# Fitting a nanobody to a DUF7683 domain

The target is a DUF7683 domain-containing protein from Pirellulaceae, possibly represented here by just one domain.

Target sequence: MKLERLIRGYDKHTEDVVCEYPLECVPLQEMAAIYPTENDPWMYDCYPINDDSERLLRVHNDFPDLEKDTTDFFIECEASFPVD

The binder is a 117-residue nanobody, starting from: QVQLVESGGGLVQSGDSLRLSCTASGRAFRRYTLGWYRQAPGKRRELVADIKGGGITNYADSVKGRFTISRDNTKDTVYLQMNSLKPEDTAVYYCNAIRIATKEEYWGKGTQVTVSS

The site spans strands and loops, mixing the target's aromatic Tyr10, Tyr44, Tyr47 and Phe74 with acidic Glu15 and Asp45. Numbering runs sequentially along each chain, without an antibody scheme.

Every complex here is a computer model, and every binding outcome is a prediction, not a measurement. Each variant mutates the running best, initially the starting nanobody, and is compared with it.

## 1. Positions 54 and 101

Briefly: glycine 54 to phenylalanine, alanine 101 to valine, and predicted binding?

They impair it, and no reliable pose emerges. Originally, Gly54 in CDR2 hydrogen-bonds backbone to backbone with target Ala79, while Ala101 in CDR3 rests on target Tyr47. A bulky ring may disturb that close backbone approach.

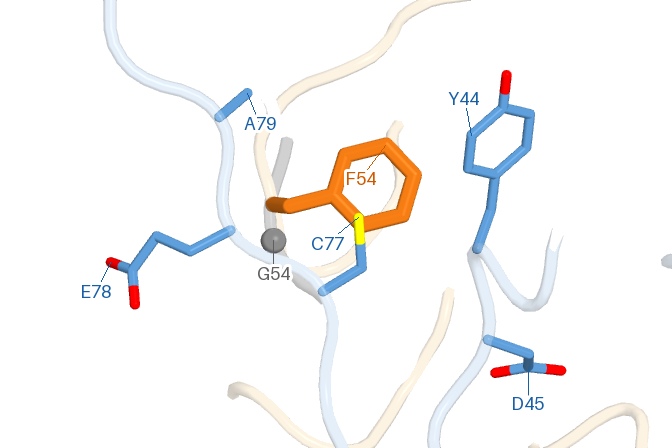
Glycine 54 to phenylalanine near target Tyr44 and Ala79, with the old side chain gray, the new one orange and target residues blue. In every panel, a dashed line is a polar contact in that particular model; only those that persist from model to model count as bonds in the text.

## 2. Positions 54 and 99

How does glycine 54 to glutamate, with arginine 99 to glycine, rate for predicted affinity?

Negative, most likely. Arg99 in CDR3 only grazes target Asp45 and Phe74, whereas Gly54 makes a backbone bond. With the variant's placement uncertain, the loss of Gly54 is only a suspect.

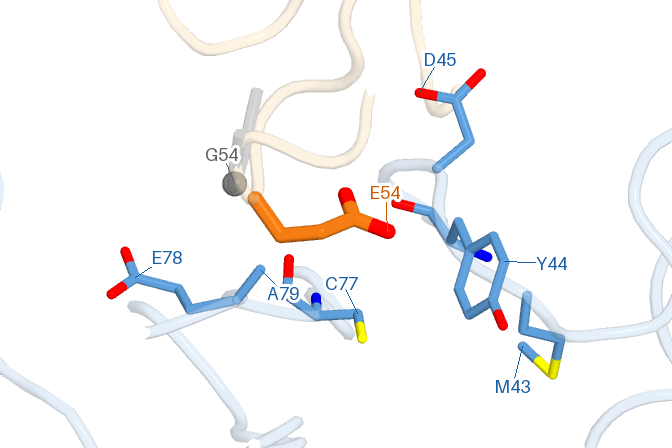
Glycine 54 to glutamate, overlaid on the earlier pose near target Glu78 and Ala79.

## 3. Positions 56 and 99

What happens to binding with isoleucine 56 to leucine and arginine 99 to histidine?

It is predicted to go down. Ile56 in CDR2 nestles against target Leu3, Tyr44 and Ala79. Leucine branches differently and may fit less well, but without a dependable pose neither mutation can be singled out.

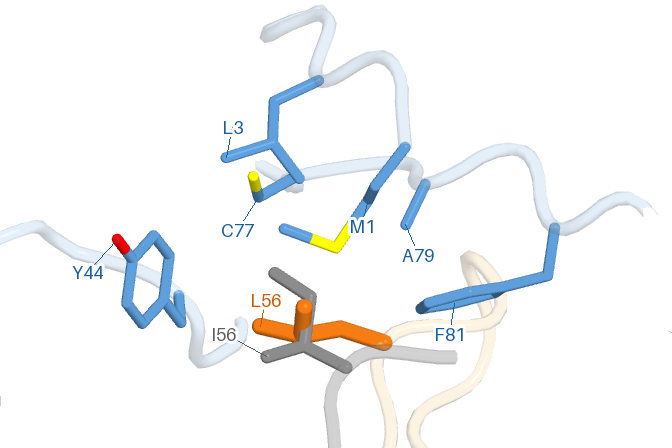
Isoleucine 56 to leucine beside target Leu3, Tyr44 and Ala79.

## 4. Positions 30 and 31

In short: arginine 30 to phenylalanine, arginine 31 to glutamate, and modelled binding?

They impair it greatly, leaving no trustworthy pose. Both CDR1 arginines lie on target Tyr10, with Arg30 near the target's like-charged Arg8. Arg31 also contacts Cys46 and Phe74 and forms a salt bridge with Glu15. Glutamate may suit neither that hydrophobic patch nor the neighbouring acid.

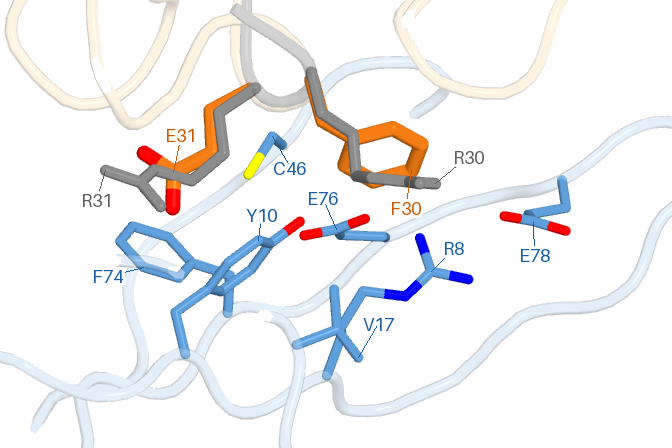
Arginine 30 to phenylalanine and arginine 31 to glutamate, overlaid on the earlier pose near target Arg8, Tyr10 and Phe74.

## 5. Positions 100 and 101

Is isoleucine 100 to histidine, with alanine 101 to valine, positive, negative or null for predicted affinity?

Null, most likely, so the starting design stays. His100 in CDR3 still touches target Asp45 but loses the backbone hydrogen bond to it. Val101 reaches target Pro48 as well as Tyr47, and binder Lys52 gains a salt bridge with Asp45. Gains and losses may cancel.

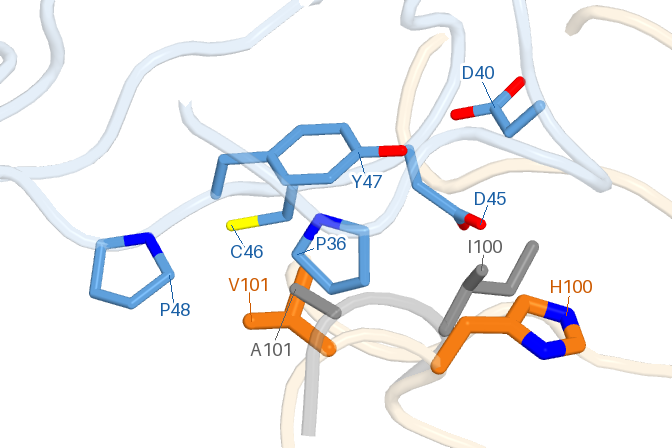
Isoleucine 100 to histidine and alanine 101 to valine beside target Asp45, Tyr47 and Pro48.

## 6. Positions 31 and 99

Where does binding go with arginine 31 to isoleucine and arginine 99 to leucine?

It is predicted to rise sharply, and this becomes the running best. Ile31 gives up the salt bridge with target Glu15 but keeps Tyr10, Cys46 and Phe74. Leu99 settles on Cys46, and binder Ala101 adds target Pro48. This patch seems to prefer hydrocarbon to charge, though the mutations share the credit.

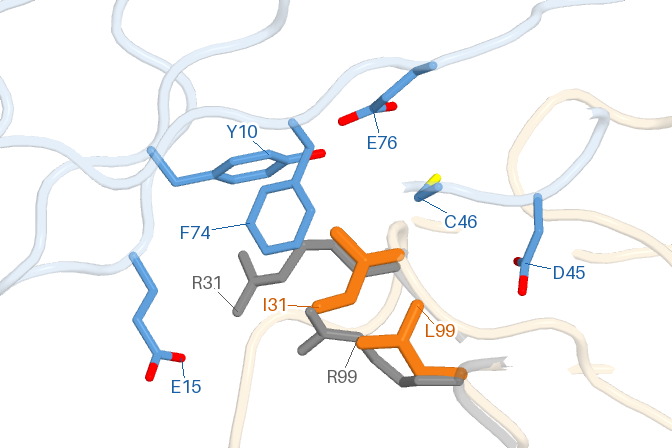
Arginine 31 to isoleucine and arginine 99 to leucine around target Tyr10, Cys46 and Phe74.

## 7. Positions 28 and 31

Briefly: alanine 28 to isoleucine, isoleucine 31 to arginine, and predicted binding?

They impair it severely. Ala28 in CDR1 touches target Tyr10 and hydrogen-bonds through its backbone to Glu15, whereas Ile28 merely leans on Glu15. Arg31 keeps the patch contacts and restores its salt bridge, which may not repay the cost of placing charge against hydrophobic residues.

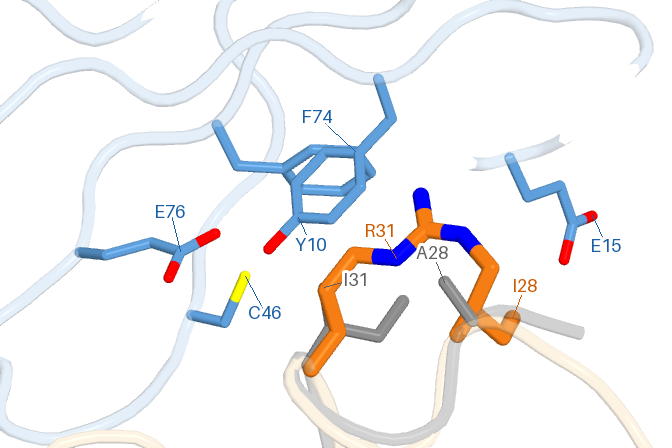
Alanine 28 to isoleucine and isoleucine 31 to arginine near target Tyr10, Glu15 and Phe74.

## 8. Positions 28 and 52

How does alanine 28 to isoleucine, with lysine 52 to tyrosine, rate for predicted affinity?

Positive, most likely, and both are carried forward. Ile28 loses the backbone bond but lies against target Tyr10 and Glu15. Tyr52 in CDR2 keeps lysine's partners, target Tyr44 and Asp45, perhaps offering them a broader face, and binder Ile100 gains target Asp40. Since Ile28 is tolerated here, Arg31 looks the likelier cause of the previous drop.

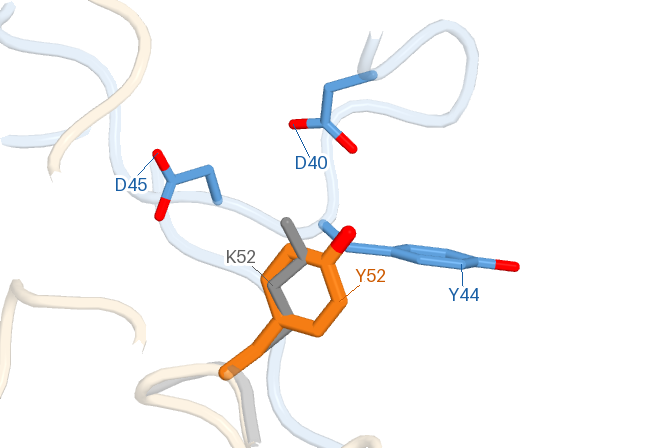
Lysine 52 to tyrosine beside target Asp40, Tyr44 and Asp45.

## 9. Positions 28 and 99

What happens to binding with isoleucine 28 to lysine and leucine 99 to phenylalanine?

It is expected to fall steeply. Lys28 gains a backbone bond to target Glu15 and a salt bridge with Asp16, but leaves Tyr10. Phe99 trades target Cys46 for Pro48 and Phe74. The new polar contacts apparently cannot replace the lost packing.

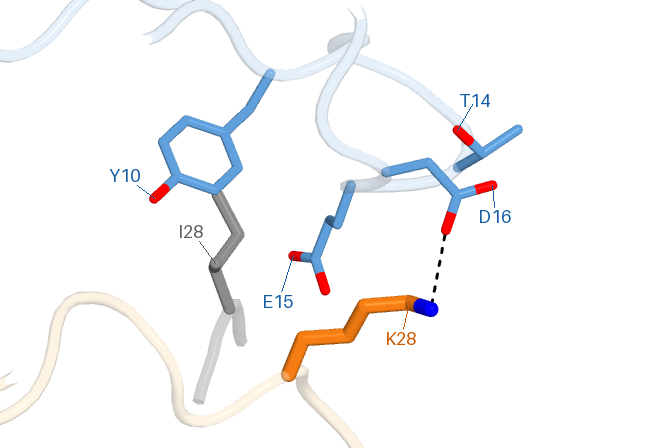
Isoleucine 28 to lysine near target Tyr10, Glu15 and Asp16.

## 10. Positions 27 and 54

In short: arginine 27 to glutamate, glycine 54 to valine, and modelled binding?

They impair it greatly, and the pose becomes uncertain. Arg27 in CDR1 only brushes target Glu15 and Asp72, but glutamate could repel both. Branched valine could also strain the backbone pairing with target Ala79.

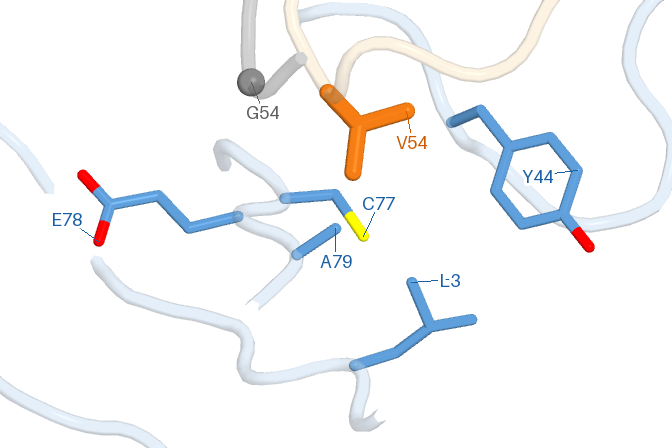
Glycine 54 to valine near target Cys77, Glu78 and Ala79.

## 11. Positions 33 and 34

Is threonine 33 to arginine, with leucine 34 to methionine, positive, negative or null for predicted affinity?

Positive, most likely, giving a new running best. In CDR1, Thr33 hydrogen-bonds to target Asp45, which Arg33 only skims. Neither residue at 34 steadily touches the target, and binder Arg30 loses target Tyr10. The contacts do not explain this gain.

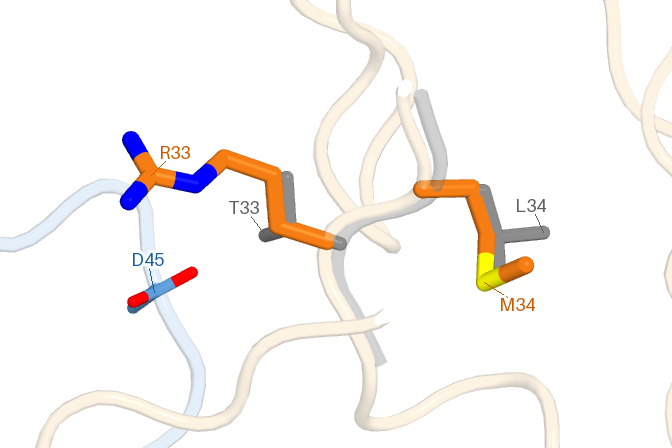
Threonine 33 to arginine and leucine 34 to methionine, shown with target Asp45.

## 12. Positions 28 and 30

Where does binding go with isoleucine 28 to tyrosine and arginine 30 to tryptophan?

It is predicted to drop sharply. Tyr28 keeps target Tyr10 and Glu15, adds Phe74 and hydrogen-bonds to Asp72. Trp30 moves from target Arg8 to Tyr10 and Glu15, and binder Arg27 gains a salt bridge with Glu15. These richer contacts leave the loss unexplained.

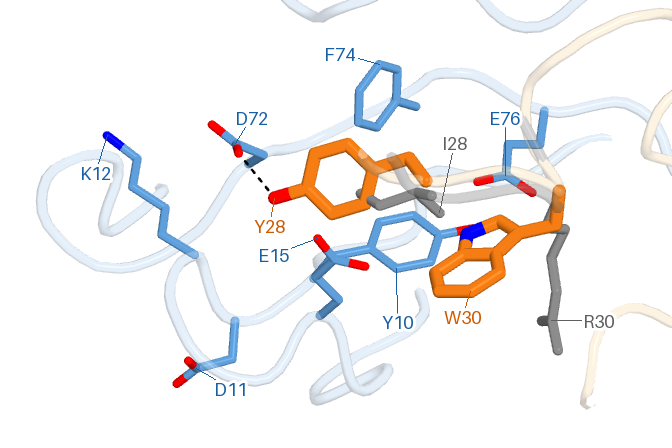
Isoleucine 28 to tyrosine and arginine 30 to tryptophan near target Tyr10, Glu15 and Asp72.

## 13. Positions 31 and 101

Briefly: isoleucine 31 to lysine, alanine 101 to methionine, and predicted binding?

They impair it severely. Lys31 keeps isoleucine's partners but brings charge back to the patch. Met101 extends to target Tyr35 and Pro36, while binder Leu99 leaves target Cys46 and Ile100 loses its backbone bond to Asp45. The longer side chain may displace CDR3.

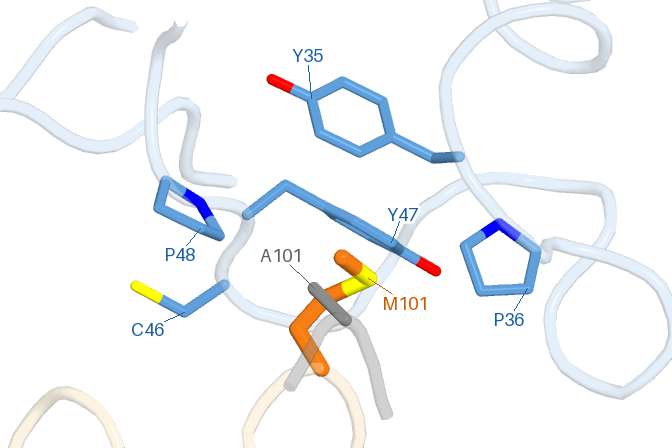
Alanine 101 to methionine among target Tyr35, Pro36, Tyr47 and Pro48.

## 14. Positions 52 and 54

How does tyrosine 52 to phenylalanine, with glycine 54 to phenylalanine, rate for predicted affinity?

Negative, most likely. Phe52 keeps tyrosine's contacts. Phe54 meets target Leu3, Tyr44, Cys77 and Glu78 but forfeits the backbone bond with Ala79. Binder Ile56 loses Leu3 and Tyr44, and Ile100 loses its bond to Asp45. The ring at 54 seems to displace useful contacts.

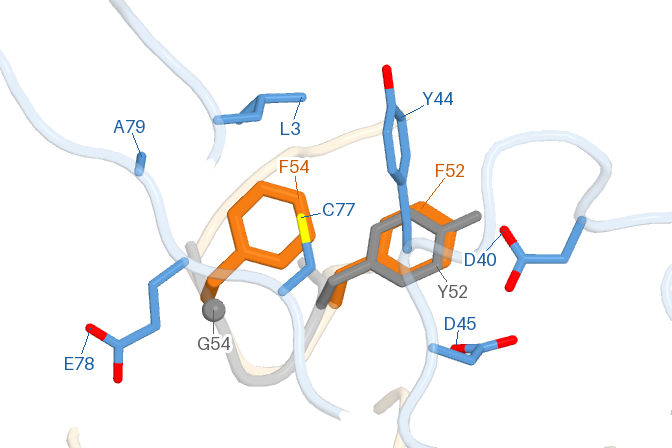
Tyrosine 52 to phenylalanine and glycine 54 to phenylalanine near target Leu3, Tyr44 and Ala79.

## 15. Positions 28 and 55

What happens to binding with isoleucine 28 to glutamate and glycine 55 to glutamate?

It is expected to fall steeply, with no convincing pose. Glu28 would put an acid where isoleucine meets target Tyr10 and Glu15. Gly55 in CDR2 scarcely reaches target Ala79 and Phe81, but its flexibility may matter to the loop.

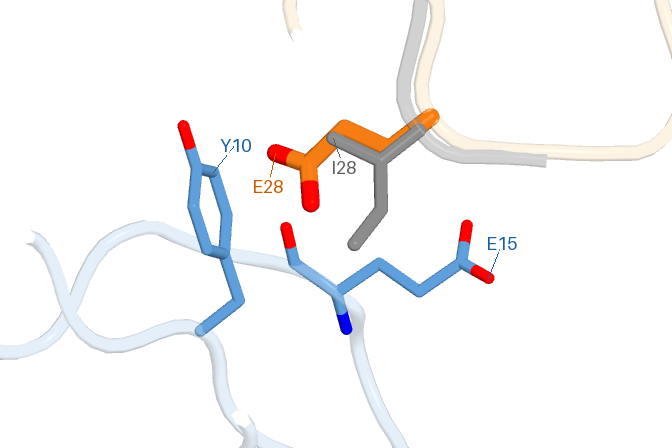
Isoleucine 28 to glutamate, overlaid on the earlier pose beside target Tyr10 and Glu15.

## 16. Positions 56 and 101

In short: isoleucine 56 to tyrosine, alanine 101 to tryptophan, and modelled binding?

They impair it. Tyr56 keeps target Tyr44 but swaps Leu3 for Met1, and Trp101 adds target Phe74. As with Met101, the binder loses Leu99's contact with Cys46 and Ile100's bond to Asp45, again suggesting crowding.

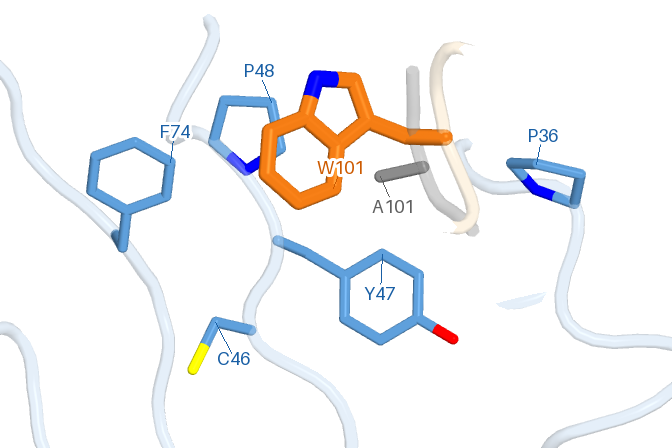
Alanine 101 to tryptophan near target Tyr47, Pro48 and Phe74.

## 17. Positions 100 and 101

Is isoleucine 100 to methionine, with alanine 101 to isoleucine, positive, negative or null for predicted affinity?

Negative, most likely. Met100 loses the backbone bond and only grazes target Asn39 and Asp45. Ile101 adds target Tyr35 and Pro36, but binder Leu99 again leaves Cys46. Extra reach seems to cost CDR3 its seating.

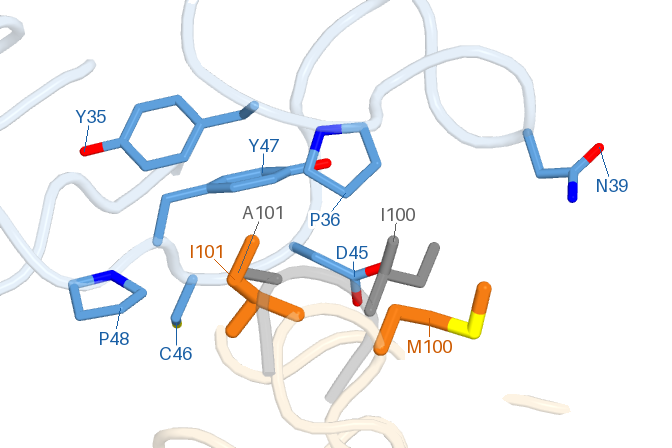
Isoleucine 100 to methionine and alanine 101 to isoleucine near target Pro36, Asp45 and Tyr47.

## What does this target want from a binder?

The overall best is variant 11, which carries Ile28, Ile31, Arg33, Met34, Tyr52 and Leu99. It has a confidently modelled interface and is predicted to bind far better than the starting design.

Final sequence: QVQLVESGGGLVQSGDSLRLSCTASGRIFRIYRMGWYRQAPGKRRELVADIYGGGITNYADSVKGRFTISRDNTKDTVYLQMNSLKPEDTAVYYCNAILIATKEEYWGKGTQVTVSS

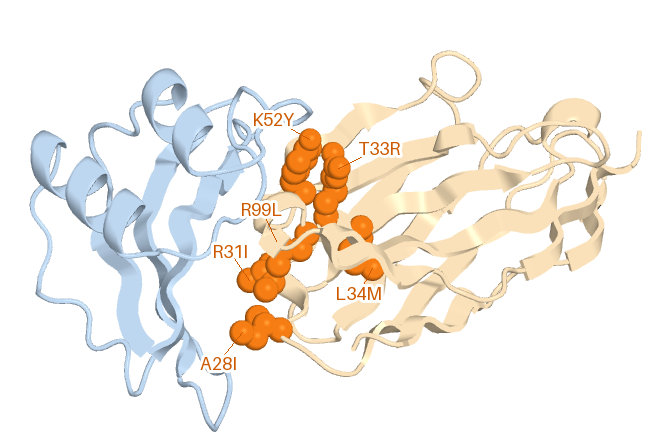
The final complex, with the target pale blue, the binder pale orange and side chains that differ from the start as orange spheres.

The predictions favor branched hydrophobic side chains around the target's Tyr10, Cys46 and Phe74, supplied by Ile28, Ile31 and Leu99. In CDR2 they favor Tyr52 against target Tyr44 and Asp45, Gly54 pairing with Ala79, and Ile56 against Leu3 and Tyr44. In CDR3 they favor Ile100, bonded through its backbone to target Asp45, and a small residue at 101 against Tyr47 and Pro48. Arg33 and Met34 help as a pair, for unclear reasons.

They disfavor charge at 28 or 31, even with a salt bridge, along with replacing Gly54 or adding much bulk at 101. Because the mutations come in pairs, these preferences remain inferences.